The target is a thermonuclease family protein from a Bacteroidales bacterium: MLIIGIVLLLFQSPEYTGTIIHVTDGDTFVLQCEQGSIKIRMDGIDAPEKDQPFGSESTNFMKQYLYKKSTVKTNGVDRYGRTIGTLYVDGININLLSVQKGYSWHFKKYSSDPELSSAEVQAKKEKKGLWEDPDAIAPWEWRKLNSK

The starting antibody Fv, numbered sequentially along each chain: VH: EVQLQESGPSLVKPSQTLSLTCSVTGDSLTSPGLSWIRKFPGNKLEYMGYIYRGAGPKYHPSLKSRISITRDTSKNQYYLQLNSVTTEDTATYYCARTTLRYWGQGTSVTVSS VL: DIVLTQSPATLSVTPGDSVSLSCRASQSVGKLLHWYQQKSHESPRLLIKYTSTLMSGIPSRFSGSGSGTDFTLSINSVETEDFGMYFCQQVKNSHRTFGGGTKLEIK

Predicted complex (target, then binder):
Amino acid sequence: MLIIGIVLLLFQSPEYTGTIIHVTDGDTFVLQCEQGSIKIRMDGIDAPEKDQPFGSESTNFMKQYLYKKSTVKTNGVDRYGRTIGTLYVDGININLLSVQKGYSWHFKKYSSDPELSSAEVQAKKEKKGLWEDPDAIAPWEWRKLNSK
Amino acid sequence: EVQLQESGPSLVKPSQTLSLTCSVTGDSLTSPGLSWIRKFPGNKLEYMGYIYRGAGPKYHPSLKSRISITRDTSKNQYYLQLNSVTTEDTATYYCARTTLRYWGQGTSVTVSS
Amino acid sequence: DIVLTQSPATLSVTPGDSVSLSCRASQSVGKLLHWYQQKSHESPRLLIKYTSTLMSGIPSRFSGSGSGTDFTLSINSVETEDFGMYFCQQVKNSHRTFGGGTKLEIK
């Protein structure tokens, strides 16, 4: 009986603790940890692209966490080889905070997280961040418009 | 109805600083972000830069060394400063929402000695 | 920087004519291009966003098409209120560069 409980605890999703050494954009960064440098894609959110409206602002929001001790709770690897995860700094879920403050969208194609959905609805209602623009365009639509 | 109104001097001497104000009025719950655009003689438009309500400014690279866009949220006002002007800075200056959906009526500025 | 070249510089037409205005980009902008109208003594007015999305309140005789480097604004049956300047703008990067404009004038 106790053996089954112990085995289940050993199969928890890995966490990485380290320091953010590079911010690529509002939802992608590099974590330097004991295992080396790991490229992280933030789970469940989609930030404006760097050249998209509010894109540099979303990137700068993430840059405040440069060189901070951070924890990433992983949730697999995407088709491009990036580790998917949720970023925590000082116990705060930064994926969620980014949506709450209007620096990212809830990426509903890949996430049904009700907390991210509620945060997005509230940020839009309060016209936070990127939602200041009544014609805000989602990053996945921007990527379609930017392709030939 | 939201309204944007540019104000400032109509004449500035070369090498001086051009300072303009954009006043935002109307039934708005929040102060929107703002862009500055100018139209030269000969009908050429230039996007000068923008500032969001909750984030700092971004400038066109050709102006970055001379331009400052700032705001006073308590007055619902936005400001443009352009340093070291030359006659090539003669233009009609507009403020607009960051989406460029709503524009002020423009203010004409001449730079001459 | 991305350069937008509009042609023709001036287009003289009679009301009722259908016209096309060209905008060419020096490098691909995908569909990240807007069109503006500026009539005499007025501020610019956004007509079309992202190549082909007509803004609310803009007459359906206006349409946009294109992709990459070549874009067209079309006006089906020009009306007297349509005369003025037309500008394209790229929104692929933060320069938000405008084209040089096309003047649509009465013949």
């Amino acid at each position: 009986m106790l053996i089954i409980g112990i085995v289940l605890l050993l199969f928890q999703s890995p966490e990485y603790t380290g320091t953010i050494i590079h911010v690529t954009d509002g939802d992608t960064f590099v974590l330097q940890c004991e295992q080396g440098s790991i490229k992280i894609r933030m789970d469940g959110i989609d930030a404006p692209e760097k050249d998209q409206p509010f894109g540099s602002e979303s990137t700068n929001f993430m840059k405040q966490y440069l060189y901070k001790k951070s924890t990433v709770k992983t949730n697999g690897v995407d088709r491009y080889g990036r580790t998917i995860g949720t970023l925590y700094v000082d116990g705060i879920n930064i994926n969620l905070l980014s949506v709450q403050k209007g620096y990212s969208w809830h990426f509903k194609k890949y996430s049904s997280d009700p907390e991210l959905s509620s945060a997005e609805v509230q940020a839009k209602k309060e016209k936070k961040g990127l939602w200041e623009d009544p014609d805000a365009i989602a990053p996945w639509e921007w990527r379609k418009l930017n392709s030939k | 109805e939201v309204q944007l109104q540019e104000s400032g001097p109509s004449l500035v001497k070369p090498s001086q600083t051009l300072s303009l104000t954009c006043s935002v009025t109307g039934d708005s719950l929040t102060s929107p972000g703002l862009s500055w655009i100018r139209k030269f003689p000969g009908n050429k438009l230039e996007y000068m830069g923008y500032i969001y309500r909750g984030a700092g400014p971004k400038y066109h690279p050709s102006l970055k060394s001379r331009i400052s866009i700032t705001r006073d949220t308590s007055k619902n006002q936005y400001y443009l400063q352009l340093n070291s002007v030359t006659t090539e800075d003669t233009a009609t200056y507009y403020c607009a929402r960051t989406t460029l959906r709503y524009w002020g009526q423009g203010t004409s500025v001449t730079v001459s000695s | 920087d991305i350069v937008l070249t509009q042609s023709p510089a001036t287009l003289s037409v009679t009301p009722g004519d259908s016209v096309s205005l060209s905008c060419r980009a020096s490098q691909s902008v995908g569909k990240l291009l807007h069109w503006y109208q500026q009539k005499s003594h007025e501020s610019p007015r956004l007509l079309i966003k992202y190549t082909s999305t007509l803004m609310s309140g803009i007459p359906s005789r206006f349409s946009g098409s294109g992709s990459g480097t070549d874009f067209t604004l079309s006006i089906n049956s020009v009306e007297t209120e349509d005369f003025g300047m037309y500008f394209c703008q790229q929104v692929k990067n933060s320069h938000r560069t405008f084209g040089g404009g096309t003047k649509l004038e009465i013949k």

All structures and effects on binding described here are computed predictions, not measurements.

## Step 1: heavy-chain 98, light-chain 50

Valine replaces heavy-chain Thr98, which has no steady target contact, and asparagine replaces light-chain Tyr50, which lies against the target's Ile137 and Leu145. The variant ranks far lower than the starting design, which remains the current lead. It cannot be placed on the target with confidence. I suspect the tyrosine, since a small polar amide is a poor substitute for a ring covering aliphatic side chains.

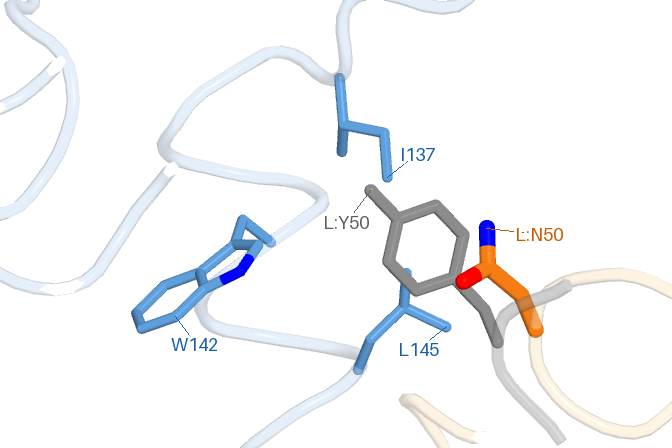
Asparagine in place of light-chain Tyr50 near the target's Ile137, Trp142 and Leu145, with the old side chain gray, the new one orange and target residues blue. Throughout, dashed lines are the polar contacts of just the one model drawn; the text follows the consensus of the predictions, so the two can differ.

## Step 2: heavy-chain 101, light-chain 50

Threonine replaces heavy-chain Arg101, the salt-bridge partner of the target's Asp135, and glycine replaces light-chain Tyr50 over the target's Ile137 and Leu145. This pair also ranks far lower, with no reliable pose. A charge pair and a hydrophobic contact are removed together, and either loss could be responsible.

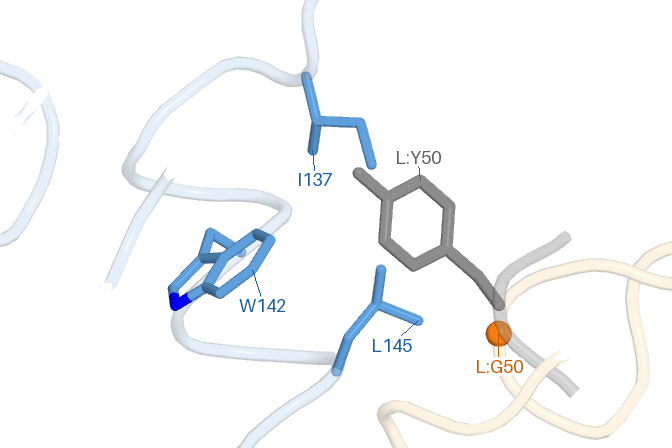
Glycine in place of light-chain Tyr50, with the target's Ile137, Trp142 and Leu145.

## Step 3: light-chain 29 and 30

The light chain takes isoleucine in place of Val29 and aspartate in place of Gly30. Both old residues graze the target's Leu145 and Asn146, and the glycine also brushes its Ser147. The result ranks far lower. There is no dependable pose to inspect, but the added bulk or charge may disturb a loop lying close to the target.

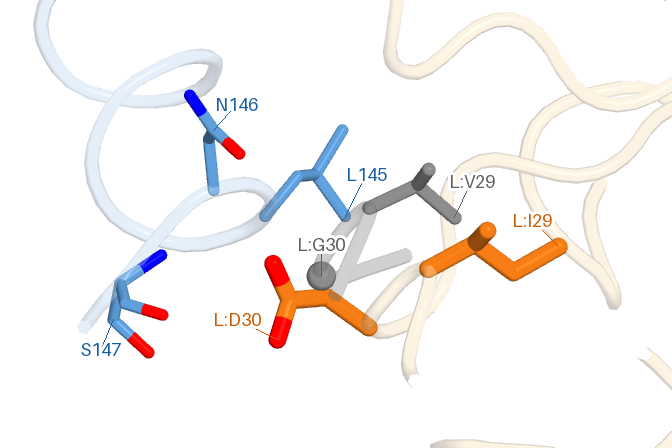
Isoleucine and aspartate in place of light-chain Val29 and Gly30, with the target's Leu145, Asn146 and Ser147.

## Step 4: heavy-chain 29 and 33

Isoleucine replaces heavy-chain Leu29, which makes no lasting target contact, and alanine replaces heavy-chain Gly33, whose backbone hydrogen-bonds to the target's Glu132. This design ranks higher and becomes the current lead, carrying both substitutions forward.

Ile29 likewise stays off the target, and Ala33 only brushes Glu132. Elsewhere, heavy-chain Ala55 gains packing against the target's Phe54, while heavy-chain Thr99 trades the target's Asp133 for packing and a hydrogen bond with Asp135. The benefit may come from subtly reseating the loops, though neither substitution can be credited alone.

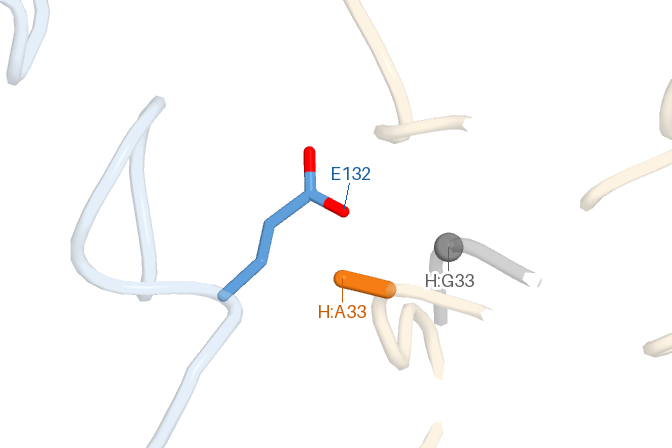
Alanine in place of heavy-chain Gly33, with the target's Glu132.

## Step 5: heavy-chain 56, light-chain 91

Aspartate goes in for heavy-chain Gly56 and threonine for light-chain Val91, residues that lightly touch the target's Glu57 and Trp142, respectively. Against the current lead, the variant ranks far lower, and its placement is uncertain. A carboxylate beside Glu57 could be repelled, although lost glycine flexibility or a hydroxyl near Trp142 could also hurt.

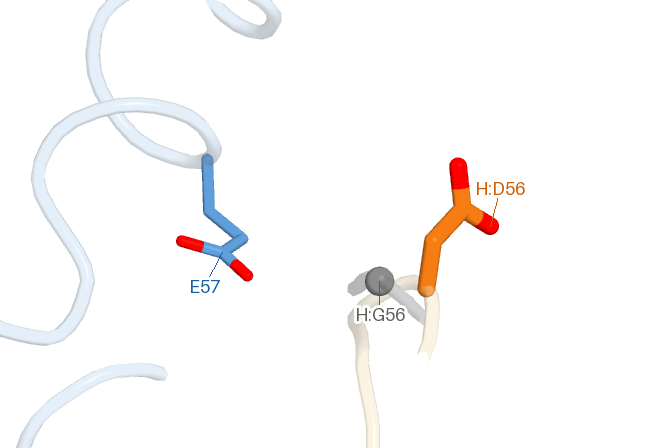
Aspartate in place of heavy-chain Gly56, with the target's Glu57.

## Step 6: heavy-chain 97 and 101

Isoleucine replaces heavy-chain Arg97, which rests on the target's Pro134, and asparagine replaces heavy-chain Arg101, which in the current lead only grazes the target's Asp135. The design ranks lower. Neither new residue keeps a steady target contact, and heavy-chain Tyr50 loses its packing against the target's Glu57. Long, positive side chains probably suit this acidic target loop better than shorter, neutral ones.

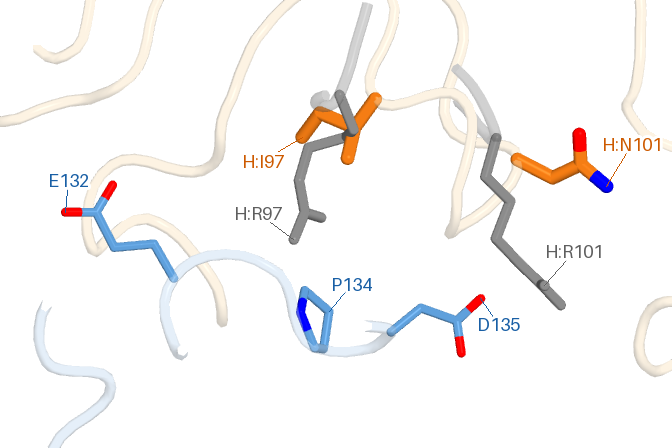
Isoleucine and asparagine in place of heavy-chain Arg97 and Arg101, with the target's Glu132, Pro134 and Asp135.

## Step 7: heavy-chain 31, light-chain 32

Proline replaces heavy-chain Ser31, in slight contact with the target's Glu132, and phenylalanine replaces light-chain Leu32, nestled among the target's Trp142, Leu145 and Asn146. The pair ranks far lower and yields no trustworthy complex. The ring may be too large for the leucine's niche, or proline may distort the heavy-chain loop.

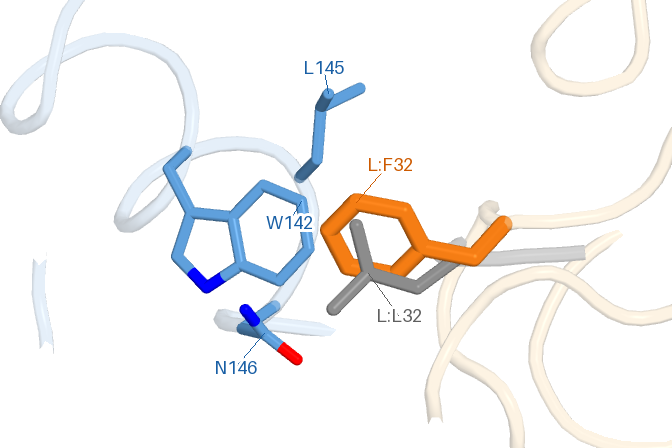
Phenylalanine in place of light-chain Leu32, with the target's Trp142, Leu145 and Asn146.

## Step 8: heavy-chain 52, light-chain 30

Leucine replaces heavy-chain Tyr52, which lies against the target's Phe54 and Glu132. Asparagine replaces light-chain Gly30, which skims the target's Leu145, Asn146 and Lys148. The variant ranks far lower.

The pose shifts, with Leu52 now against the target's Glu57. Asn30 packs against and hydrogen-bonds to Asn146, but heavy-chain Tyr50 loses its hold on Glu57 and heavy-chain Arg53 its backbone bond to Glu132. The new light-chain bonds apparently cannot make up for the disrupted heavy-chain contacts.

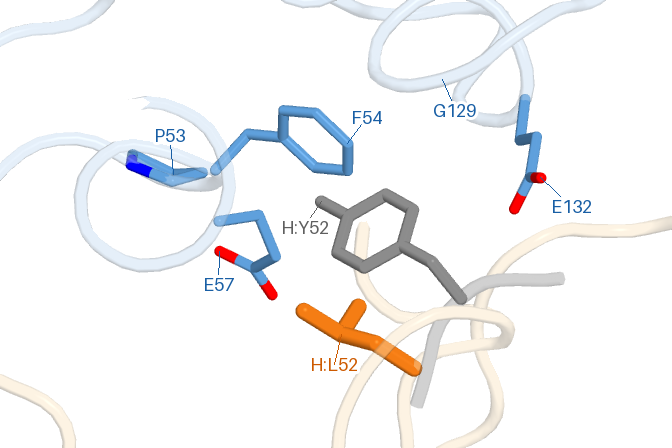
Leucine in place of heavy-chain Tyr52, with target residues including Phe54, Glu57 and Glu132.

## Step 9: heavy-chain 99, light-chain 93

Serine replaces heavy-chain Thr99, which packs against and hydrogen-bonds to the target's Asp135, and lysine replaces light-chain Asn93, which rests against the target's Asp51. The combination ranks higher, so both substitutions pass into the current lead.

Ser99 keeps the packing without the hydrogen bond, and Lys93 forms a salt bridge with Asp51. Light-chain Ser94 adds a backbone hydrogen bond to the same aspartate, and light-chain Lys31 gains contact with the target's Lys148. The new charge pair is the likeliest explanation, though it is not tested alone.

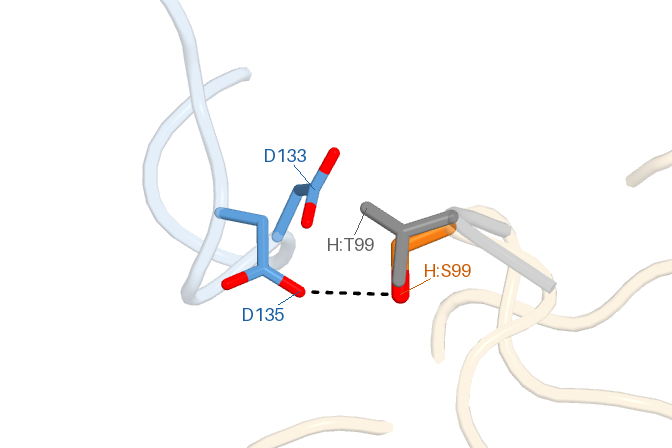
Serine in place of heavy-chain Thr99, with the target's Asp133 and Asp135.

## Step 10: heavy-chain 52, light-chain 94

Phenylalanine replaces heavy-chain Tyr52, now seated against the target's Phe54, Glu57 and Glu132, and arginine replaces light-chain Ser94, whose backbone bonds to the target's Asp51. This ranks lower than the current lead.

Phe52 retains only Phe54, and Arg94 merely grazes the target's Lys50, Asp51 and Ser56. Heavy-chain Tyr50 and Ala55 lose their packing against Glu57 and Phe54, respectively. The missing tyrosine hydroxyl and the lost backbone bond are both plausible costs.

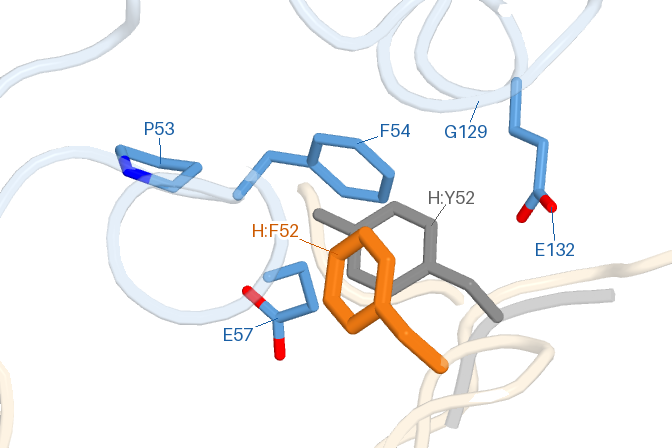
Phenylalanine in place of heavy-chain Tyr52, with target residues including Phe54, Glu57 and Glu132.

## Step 11: heavy-chain 31 and 52

Glycine replaces heavy-chain Ser31, at the edge of the target's Glu132, while phenylalanine again replaces heavy-chain Tyr52 against the target's Phe54, Glu57 and Glu132. Here the design ranks far lower.

Gly31 still brushes Glu132, but Phe52 keeps only Phe54 and Glu57. Heavy-chain Ala33 loses the backbone bond to Glu132 that it makes in the current lead, and heavy-chain Tyr50 lets go of Glu57, although heavy-chain Pro32 gains the target's Asp133. A more flexible loop may compound the loss of the hydroxyl.

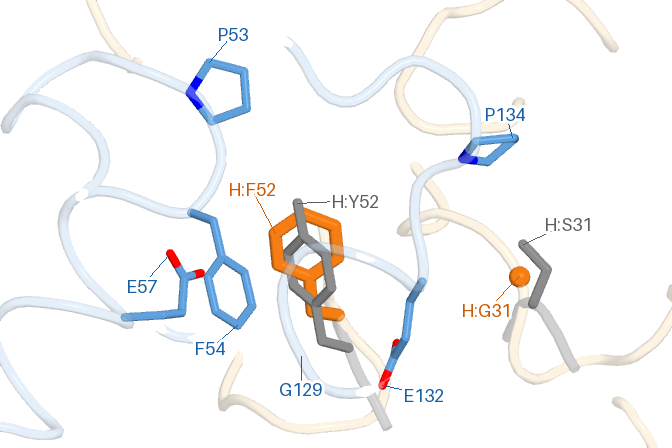
Glycine and phenylalanine in place of heavy-chain Ser31 and Tyr52, with target residues including Phe54, Glu57, Glu132 and Pro134.

## Step 12: heavy-chain 52, light-chain 29

Phenylalanine in place of heavy-chain Tyr52, at that same patch, is now paired with isoleucine in place of light-chain Val29, which grazes the target's Asn146. The variant ranks lower.

Ile29 touches Asn146 just as lightly, while Phe52 keeps the target's Phe54 and Glu132 but not Glu57. Heavy-chain Gly54 gains a backbone bond to Glu132 as heavy-chain Ala33 loses its own, and heavy-chain Tyr50 and Ala55 again lose packing. With little changed around Ile29, the hydroxyl is the stronger suspect.

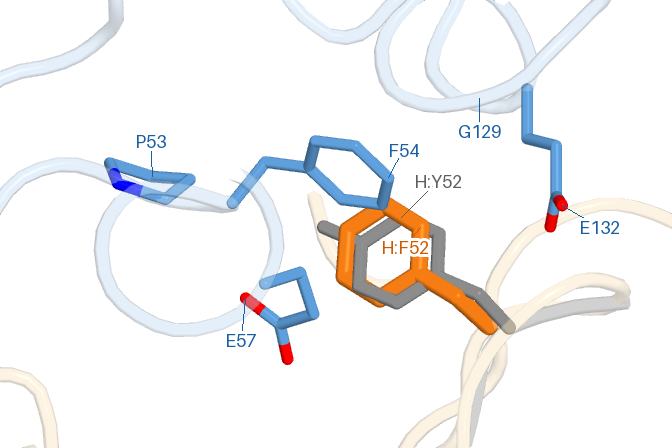
Phenylalanine in place of heavy-chain Tyr52, among the target's Pro53, Phe54, Glu57, Gly129 and Glu132.

## Step 13: heavy-chain 33, light-chain 32

Glycine returns in place of heavy-chain Ala33, whose backbone bonds to the target's Glu132, and phenylalanine replaces light-chain Leu32 against the target's Trp142, Leu145 and Asn146. The result ranks far lower, with no convincing pose. Glycine is tolerated in the starting design, and step 7 shares both the phenylalanine and the outcome, so crowding by the ring seems the better explanation.

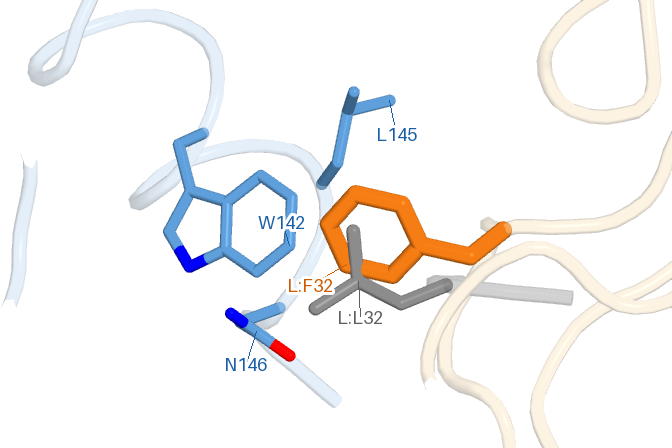
Phenylalanine in place of light-chain Leu32, beside the target's Trp142, Leu145 and Asn146.

## Step 14: heavy-chain 55 and 56

Tyrosine replaces heavy-chain Ala55, which sits against the target's Phe54 and Glu57, and asparagine replaces heavy-chain Gly56, which just reaches Glu57. The pair ranks lower.

Tyr55 keeps the alanine's contacts and adds packing and a hydrogen bond with the target's Tyr103, while Asn56 makes no steady contact. However, heavy-chain Ala33 loses its bond to the target's Glu132, and heavy-chain Tyr50 and Tyr52 lose packing against Glu57 and Glu132, respectively. The bulkier loop seems to gain reach at its neighbors' expense.

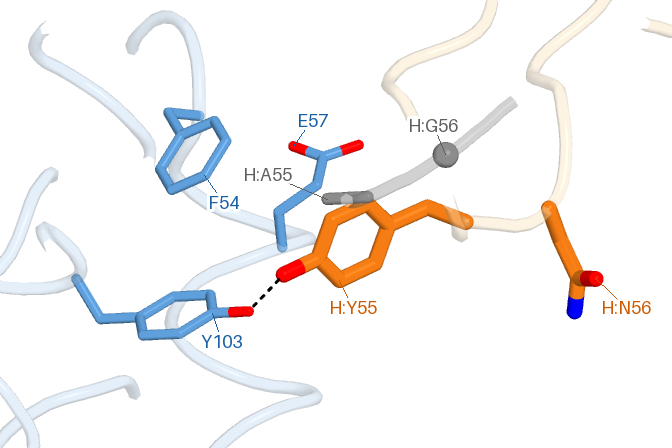
Tyrosine and asparagine in place of heavy-chain Ala55 and Gly56, with the target's Phe54, Glu57 and Tyr103.

## Step 15: light-chain 50 and 93

Isoleucine replaces light-chain Tyr50, over the target's Ile137 and Leu145, and asparagine returns in place of light-chain Lys93, the salt-bridge partner of the target's Asp51. This design ranks far lower.

Ile50 reaches only Leu145, and Asn93 just skims the target's Asp51 and Pro53. Light-chain Lys92 and Ser94 lose their hydrogen bonds to the target's Asn146 and Asp51, respectively. Reduced hydrophobic cover and the missing charge probably both contribute.

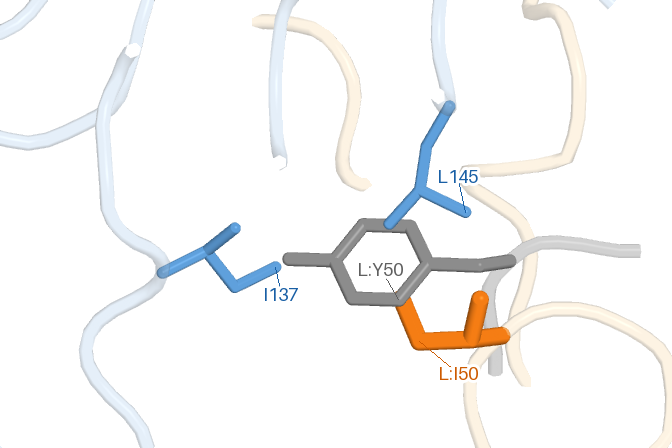
Isoleucine in place of light-chain Tyr50, with the target's Ile137 and Leu145.

## The resulting design

The best design overall is the one from step 9: VH: EVQLQESGPSLVKPSQTLSLTCSVTGDSITSPALSWIRKFPGNKLEYMGYIYRGAGPKYHPSLKSRISITRDTSKNQYYLQLNSVTTEDTATYYCARTSLRYWGQGTSVTVSS VL: DIVLTQSPATLSVTPGDSVSLSCRASQSVGKLLHWYQQKSHESPRLLIKYTSTLMSGIPSRFSGSGSGTDFTLSINSVETEDFGMYFCQQVKKSHRTFGGGTKLEIK

It carries heavy-chain Ile29, Ala33 and Ser99 and light-chain Lys93. It ranks far higher than the start, and its interface is predicted with moderate confidence.

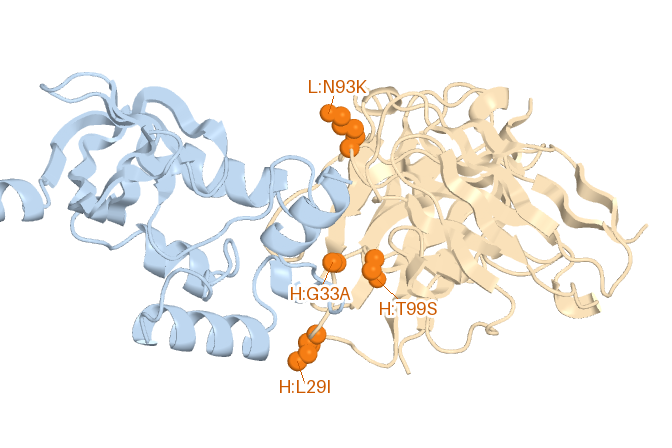
The whole final complex, with the target pale blue, the binder pale orange and side chains that differ from the start as orange spheres.

## What this target wants

Because substitutions come in pairs, preferences at single positions are inferences. On the heavy chain, the predictions favor Tyr50, Tyr52 and a small residue at 55 around the target's Phe54 and Glu57, with the backbones of heavy-chain Ala33 and Arg53 bonding to the target's Glu132. Heavy-chain Ser99 and Arg101 meet the target's Asp135, and keeping the arginines at 97 and 101 is favored.

On the light chain, they favor aromatic Tyr50 over the target's Ile137 and Leu145, and a leucine at 32 against the target's Trp142, Leu145 and Asn146. Light-chain Lys31 and Lys92 hydrogen-bond to that same helix, while a positive side chain at light-chain 93 and the backbone of Ser94 engage the target's Asp51.

The predictions disfavor replacing heavy-chain Tyr52, even with phenylalanine, shrinking light-chain Tyr50, or putting a ring at light-chain 32. Designs with aspartate or asparagine in place of heavy-chain Gly56 or light-chain Gly30 also rank lower. An added hydrogen bond appears to be a poor trade when it comes with lost contacts at the target's Glu57 and Glu132.